Substitutions in a minibinder against a bacterial 8-oxoguanine DNA glycosylase/AP lyase

Target sequence: MKEKIYEDLMQSYVRKKHLIKARLNEFREVWERGDDIRIFEELVFCVFTAGASARMGLRSLECIRDILMEASSEELASRLRHVHRFPNARAGYIVTTREYFRREFGFRLRELISSFGDPLERRDFFALNKNIKGIGYKEASHFLRNIGFFGYAILDKHIVRSLYEFGVIESPRPPGTRKRYLEVERRFKEFALEVGISPDELDLLLWSEKTGEILK

Starting minibinder, 94 residues: SLHEEIKKLGARMFFFLSDVDDEPDEENEKLLQKFVKNAFKYIFRGDVEAFKEAAKIFRKMAKRLRNASPFTKEEEELLKELEKELKELLKKAN

Predicted starting complex, target first:
């Protein structure tokens, strides 16, 4: 059983590794080339994907990108009404978070993010900050990975179910506390290394098995 | 243990091949798939003949990769280290 799981994963990885590595490099490029607004767009993408698909998130971001930095909550919600399931709530989250970053940090997001020496503290800042709306541990991990900060497990429903089915964890329920998130993350990382695939590559691989594509 | 040493060497050989193999190629993909199959037979079943087969595949694929694109100095140094350890562990496995 364990041998088949490991071999099936590694054989799938061998077939897809060029695409997986290319996608990880795209995340690195976001940090290497993106400005503060580009970084904020990735956070907004993660707000839109909470409880929704990556495709819904992309479509929603594209729908509002040109007015993202200046629009009122009402203007954003109006654009989102035909695209997102919860346009009013998501628009409110975005504006609240945008104005927090302006007020408290002059919107210097790159400076803020790079100021953390401890990766756990960096994620906690986003996940535990009541001024940053719609971002829990899963969304913060997703955001940081998408801007090139690797080593954060993105423990969504699909990844957690996969870990349960592989026998890595005892429950298919997504982690509900910081303590449980860190424990499941540790087990995910140990499993990835035992198989022979980096945790960041394994995340993309597992999603590709579900979708047939290497998505963000 | 000898088993753990061979397992660790297998992982390092895989990472070398995977990192250097930076362009899609059908034969290299097949070689890497066969390498993986044999490496896991060793890891889970203790199949020493599978380890020997994985070693042959490693050498074949490394030669193909070098012929397709010259290795950097760092890649040549790593390959030399892996080959030295491989020779040593193959002796111990006999």
């Amino acid at each position: 059983m364990k041998e088949k799981i490991y071999e099936d994963l590694m054989q799938s990885y061998v077939r897809k590794k060029h695409l997986i590595k290319a996608r990880l490099n795209e995340f690195r490029e976001v940090w290497e080339r993106g400005d503060d607004i580009r970084i904020f767009e990735e956070l907004v993408f993660c707000v839109f994907t909470a409880g929704a698909s990556a495709r819904m998130g992309l479509r929603s971001l594209e729908c509002i990108r040109d007015i993202l930095m200046e629009a009122s909550s009402e203007e954003l919600a109006s654009r989102l009404r035909h695209v997102h399931r919860f346009p009013n709530a998501r628009a409110g989250y975005i504006v609240t978070t945008r104005e927090y970053f302006r007020r408290e940090f002059g919107f210097r997001l790159r400076e803020l993010i790079s100021s953390f020496g401890d990766p756990l503290e960096r994620r906690d800042f986003f996940a535990l900050n009541k001024n940053i709306k719609g971002i829990g541990y899963k969304e913060a991990s997703h955001f940081l990975r998408n801007i090139g900060f690797f080593g954060y497990a993105i423990l969504d429903k699909h990844i957690v179910r996969s870990l349960y089915e592989f026998g890595v964890i005892e429950s298919p329920r997504p982690p509900g506390t910081r303590k449980r998130y860190l424990e499941v993350e540790r087990r995910f990382k140990e499993f990835a290394l035992e198989v022979g695939i980096s945790p960041d590559e394994l995340d993309l691989l597992l999603w590709s098995e579900k979708t047939g594509e290497i998505l963000k | 243990s000898l088993h753990e040493e061979i397992k660790k060497l297998g992982a390092r050989m895989f990472f070398f091949l995977s990192d250097v193999d930076d362009e899609p190629d059908e034969e290299n993909e097949k070689l890497l798939q066969k390498f993986v199959k044999n490496a896991f037979k060793y890891i889970f079943r203790g199949d020493v003949e599978a380890f020997k087969e994985a070693a042959k595949i490693f050498r074949k694929m490394a030669k193909r990769l070098r012929n397709a694109s010259p290795f950097t100095k760092e890649e040549e140094e790593l390959l030399k280290e892996l080959e030295k350890e491989l020779k040593e562990l193959l002796k111990k496995a006999n």

The site is mainly the target's N-terminal helical stretch, with Y6, M10, Y13 and V14 forming a hydrophobic strip between acidic E3 and E7 at one end and K17, H18 and K21 at the other. The target's loop around G196 lies alongside. The binder covers this surface with its first two helices and the loop joining them.

All structures and changes in binding described here are predictions, not measurements. Each trial is compared with the parent, the best design up to that point.

Trial 1, S18M+R45H+P70E, is predicted to diminish binding sharply. In helix 1, methionine reaches target Y13 and V14 while keeping serine's backbone hydrogen bond to target K17, but binder F14, L32 and Q33 each lose contact along that same patch. In helix 2, histidine reduces the salt bridge with target E3 to a hydrogen bond and packing. Loop position 70 is off the interface. Crowding and the lost charge pair are both plausible causes.

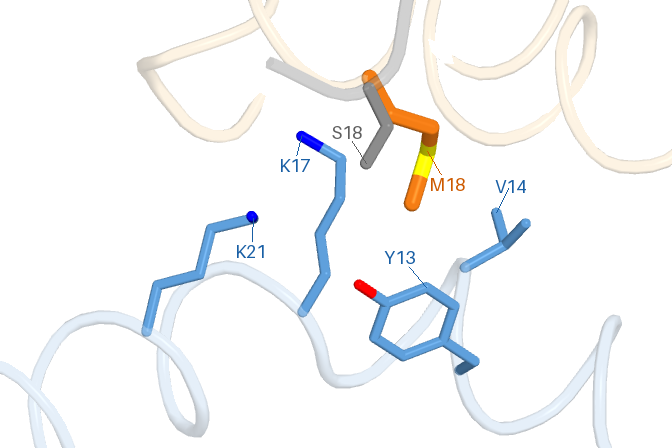
S18M beside target Y13, V14, K17 and K21, with the old side chain gray, the new one orange and target residues blue. These views use one predicted model apiece and draw its polar contacts as dashes; some don't hold up in repeat predictions, and the text doesn't count them.

Trial 2, K37Y, leaves predicted binding essentially unchanged, and the starting design remains the parent. The helix 2 lysine rests against target E7, whereas tyrosine only grazes E7 and Q11. That lysine contact seems to be worth little.

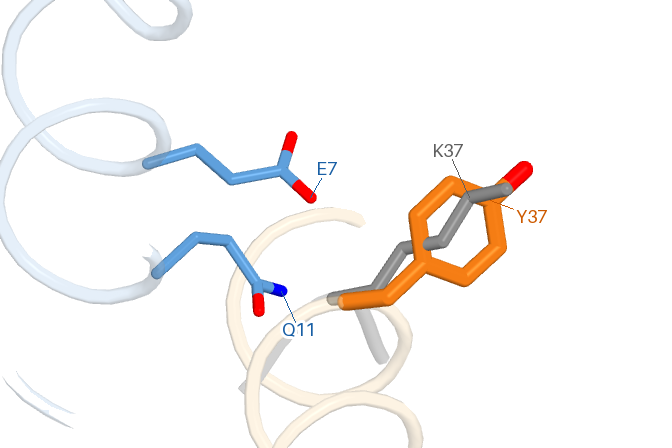
K37Y with target E7 and Q11.

In trial 3, E29K+K41R+F44Y is strongly disfavored by the calculation. All three lie in helix 2. Position 29 leaves target R15, perhaps because lysine is repelled by it, and position 41 loses a marginal contact with target E3. Binder F44 lies across target K2, E3 and Y6, but tyrosine keeps only E3. The salt bridge from binder D21 to target K17 also goes, so the disturbance is widespread and cannot be assigned to one substitution.

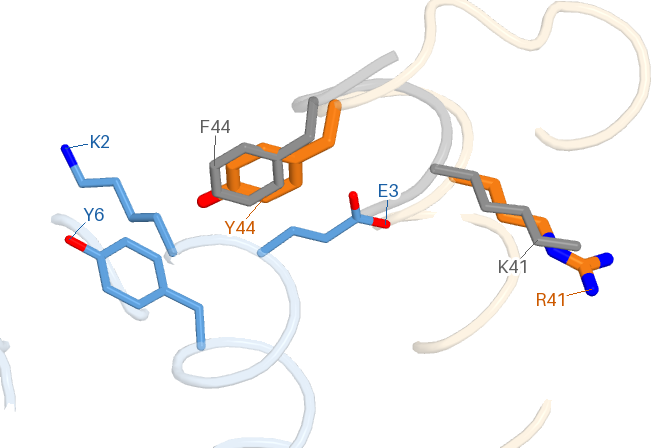
F44Y and K41R with target K2, E3 and Y6.

Trial 4, S69T, makes no appreciable difference to the calculation. Neither side chain at this binder loop position engages the target.

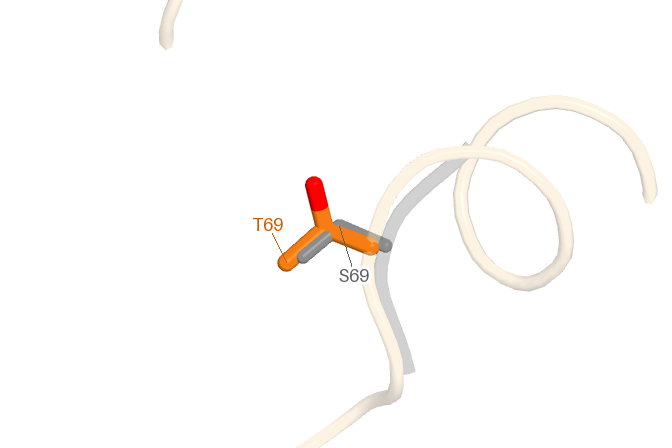
S69T, with no target residue near enough to draw.

The calculation disfavors trial 5, S18T+D22N+R45A. Threonine still touches target K17 but lacks the backbone hydrogen bond, and loop position 22 stays at the fringe of target H18. Alanine cannot pair with target E3, and neighboring binder F44 lets go of target K2. As in trial 1, positions 18 and 45 change together, so either could be responsible.

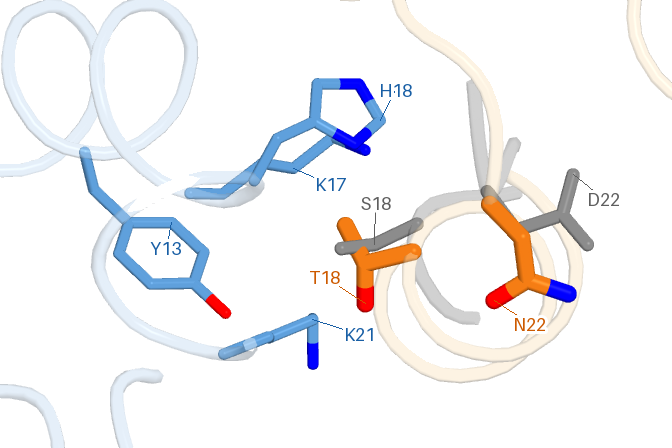
S18T and D22N with target Y13, K17, H18 and K21.

With trial 6, D22S+K34E+F35Y, predicted binding holds about level. Serine, like aspartate, only brushes target H18, and helix 2 positions 34 and 35 stay clear of the target. Binder F14 and F15 gain contact around target G196, while binder S18, E29 and K37 lose some elsewhere, and the shifts may cancel. The parent stays.

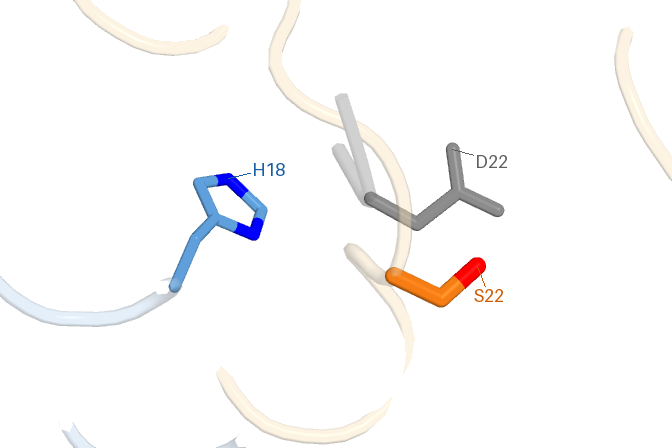
D22S beside target H18.

Trial 7, F14H+D22F+L32I, is predicted to diminish binding severely. The binder can no longer be placed reliably on the target, so there are no new contacts to read. In the parent, F14 in helix 1 covers target M10, Y13 and V14, and L32 in helix 2 meets target V14 and K17. A polar histidine on that hydrophobic strip is a reasonable suspect, though β-branched isoleucine or the new loop phenylalanine could contribute.

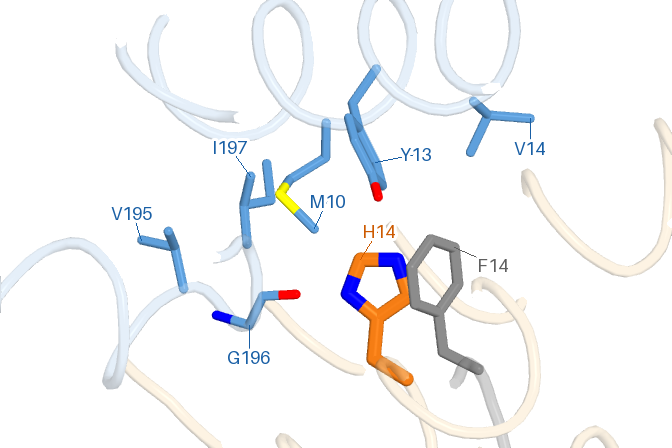
F14H with target M10, Y13, V14 and V195 to I197.

Trial 8, D19N, is predicted to boost binding, and it becomes the parent. This helix 1 position trades a salt bridge with target K21 for a neutral hydrogen bond. Farther along the helix, binder K7 gains packing and a salt bridge with target E194, and binder F14 reaches target G196, while binder E29 slips from target R15. The local trade hardly explains the gain. Helix 1 may instead be settling better against the target around E194 and G196.

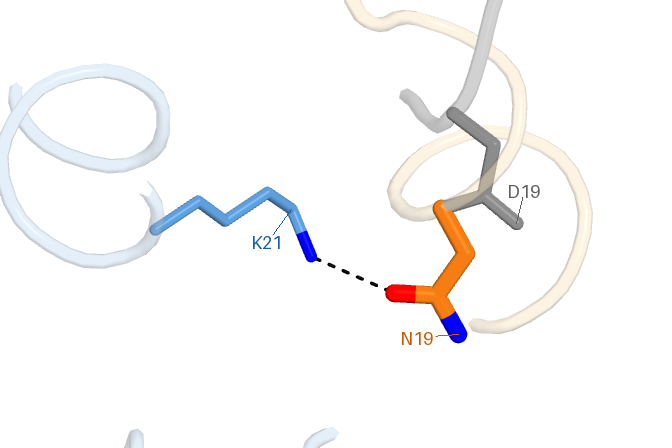
D19N beside target K21.

Trial 9, A39S, is neither favored nor disfavored. This helix 2 position does not engage the target as either residue, and a little extra contact between binder R45 and target E3 brings no evident benefit.

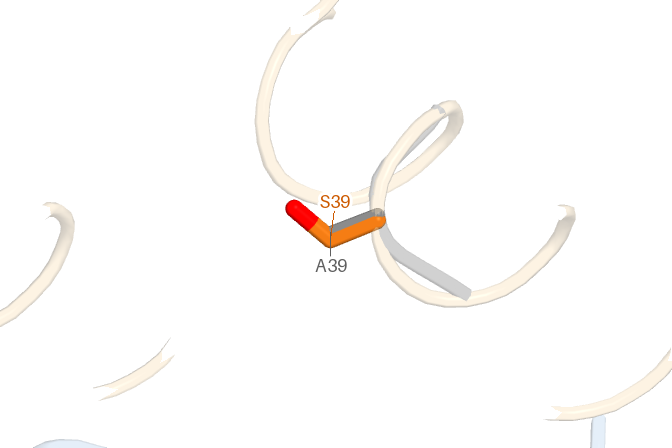
A39S, with no target residue near enough to draw.

For trial 10, E5R, the predicted effect is negligible. The charge reversal falls on a helix 1 position with no partner on the target.

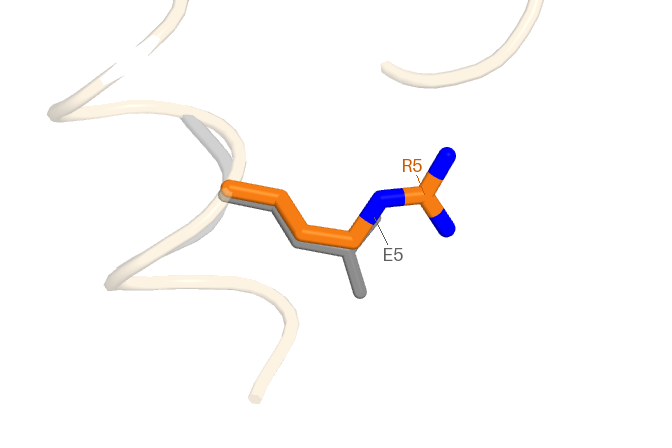
E5R, with no target residue near enough to draw.

Trial 11, F15W+D21E+E29F, comes out about even with the parent in the calculation. Tryptophan keeps target G196 but loses I197. In the binder loop, glutamate preserves the salt bridge to target K17 without aspartate's packing or backbone hydrogen bond, and binder S18 loses its own bond to K17. Phenylalanine at 29 settles onto target V14 and R15, possibly compensating. None is carried forward.

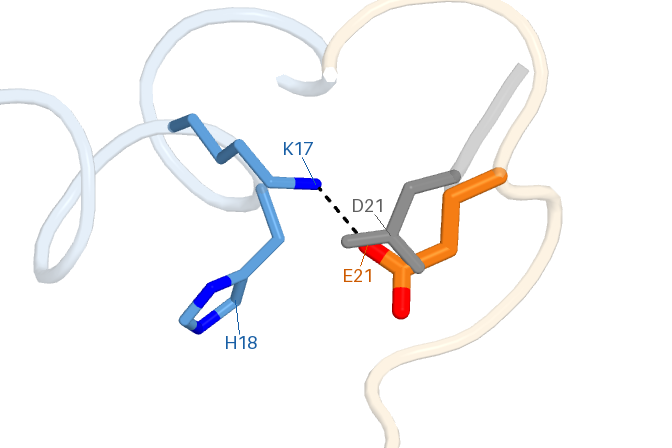
D21E with target K17 and H18.

Trial 12, S69N, does not noticeably move predicted binding. Like threonine in this binder loop, asparagine finds no target partner.

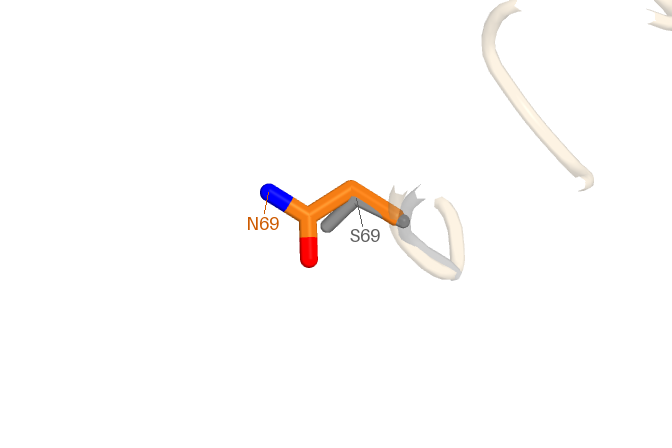
S69N, with no target residue near enough to draw.

The calculation strongly disfavors trial 13, E23T+Q33D+V36W. Binder Q33 in helix 2 lies against target Q11 and V14, with a backbone hydrogen bond to Q11, whereas the shorter aspartate scarcely reaches either. Tryptophan adds target E7 to valine's contacts with M10 and Q11, and loop position 23 drops a faint contact with target H18. Binder F14 and F15 both leave target I197, and binder S18 shifts its bond from target K17 to K21. The bulky indole may be displacing the binder, although it is not tested alone.

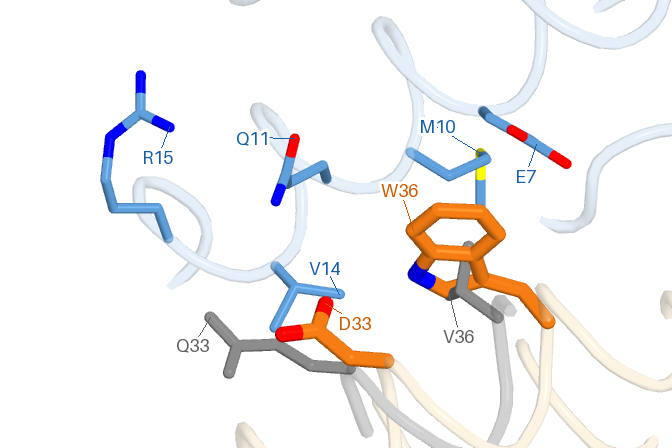
V36W and Q33D with target E7, M10, Q11, V14 and R15.

Trial 14, D22K+F40V+E83V, is favored by the calculation, and all three substitutions join D19N in the parent. Phenylalanine at 40 touches target Y6, E7 and M10, while valine touches E3, Y6 and E7. Binder I43 now reaches target Y6 and binder S18 reaches target Y13, although binder F15 and K37 lose some contact. Lysine at 22 only skims target H18, and position 83 in helix 4 is off the interface. A smaller hydrophobe may let helix 2 sit closer, but the credit belongs to the set.

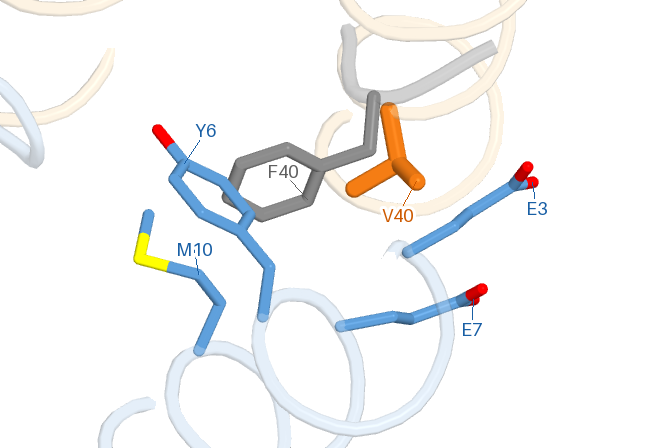
F40V with target E3, Y6, E7 and M10.

Trial 15, P24K, has no clear effect on predicted binding and is not kept. Lysine retains proline's contact with target H18, and binder positions 24 and 21 both gain backbone hydrogen bonds to it. Those bonds may be offset by the rigidity the loop loses without proline.

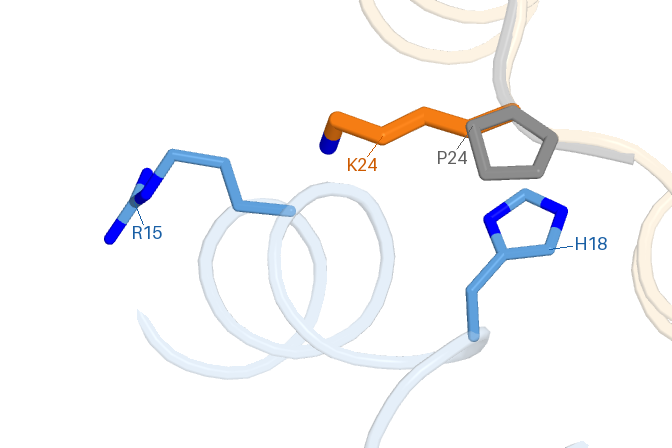
P24K with target R15 and H18.

In trial 16, A11Y is predicted to diminish binding. The helix 1 alanine sits just at the edge of contact with target L193 to G196. Tyrosine leans on target E194 and hydrogen-bonds to its backbone, but binder K7 loses its salt bridge and packing there, and binder F14 loses target I197. The ring appears to cost more in neighboring contacts than it contributes.

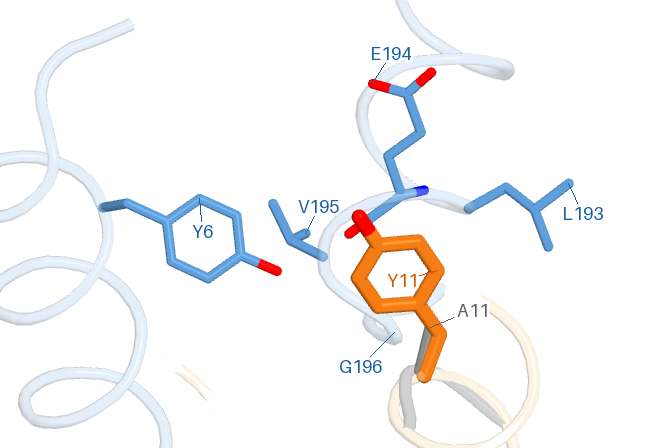
A11Y with target Y6 and L193 to G196.

Trial 17, E29Y+V40Q+I43A, brings a large predicted drop in binding. Tyrosine moves position 29 onto target H18. Glutamine exchanges valine's packing against target E3, Y6 and E7 for a hydrogen bond to the Y6 backbone, and alanine loses isoleucine's hold on Y6. Binder K7 also leaves target E194, and binder F14 leaves target V14. Stripping the hydrophobic cover from Y6 is a likely cause, though no substitution is isolated.

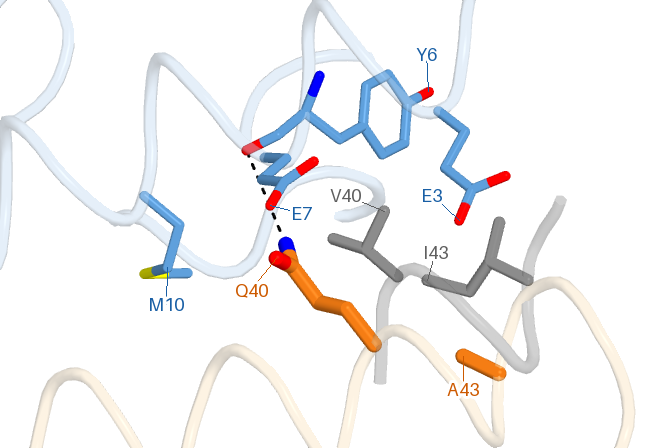
V40Q and I43A with target E3, Y6, E7 and M10.

Trial 18, K37E, leaves predicted binding much as it was, and the parent stands. Lysine here only grazes target E7 and Q11. Glutamate puts a like charge near E7 without evident penalty, which, together with K37Y, suggests a tolerant position at the rim.

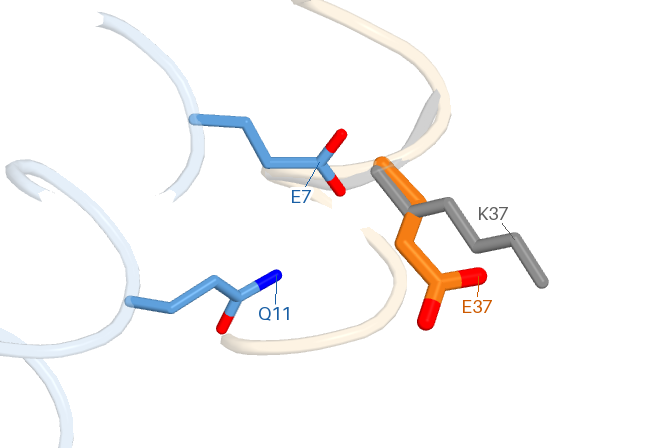
K37E with target E7 and Q11.

The best design overall is that of trial 14, carrying D19N+D22K+F40V+E83V. It is strongly favored over the start, and its interface is predicted with confidence.

Final sequence: SLHEEIKKLGARMFFFLSNVDKEPDEENEKLLQKFVKNAVKYIFRGDVEAFKEAAKIFRKMAKRLRNASPFTKEEEELLKELVKELKELLKKAN

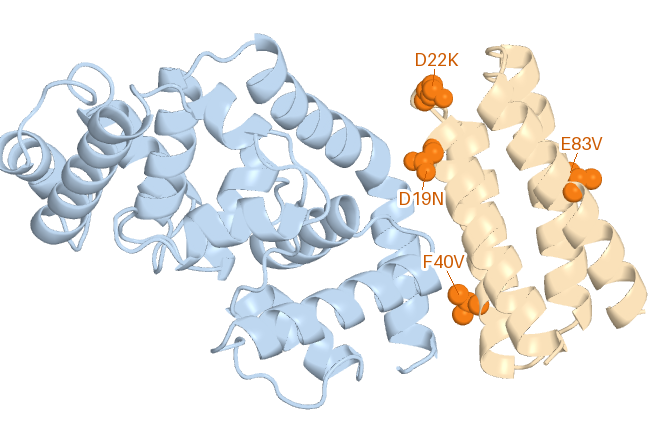
The final complex, with the target pale blue, the binder pale orange and side chains that differ from the start as orange spheres.

Against this target, the predictions favor a close-fitting hydrophobic cover for the helical strip. Binder F14 spans target M10, Y13 and V14 and reaches the G196 loop beside binder F15. Binder L32 and V36 continue the cover, and binder V40, I43 and F44 gather around target Y6. Around this core, the favored design has basic binder residues at 7 and 45 for target E194 and E3, an acid at 21 and a small serine at 18 for target K17, and glutamine at 33 for target Q11. At binder position 19, neutral asparagine is preferred to aspartate opposite target K21.

The predictions argue against tyrosine in place of the small alanine at binder position 11. Less certainly, since these changes come in groups, they warn against extra bulk at binder 18 and 36, polar groups at 14, 40 and 44, and shortening 33, 43 or 45. Binder positions 5, 24, 37, 39 and 69 tolerate what is tried there. An added hydrogen bond or a larger side chain is not enough for a predicted gain, and is best avoided where it unseats neighboring contacts.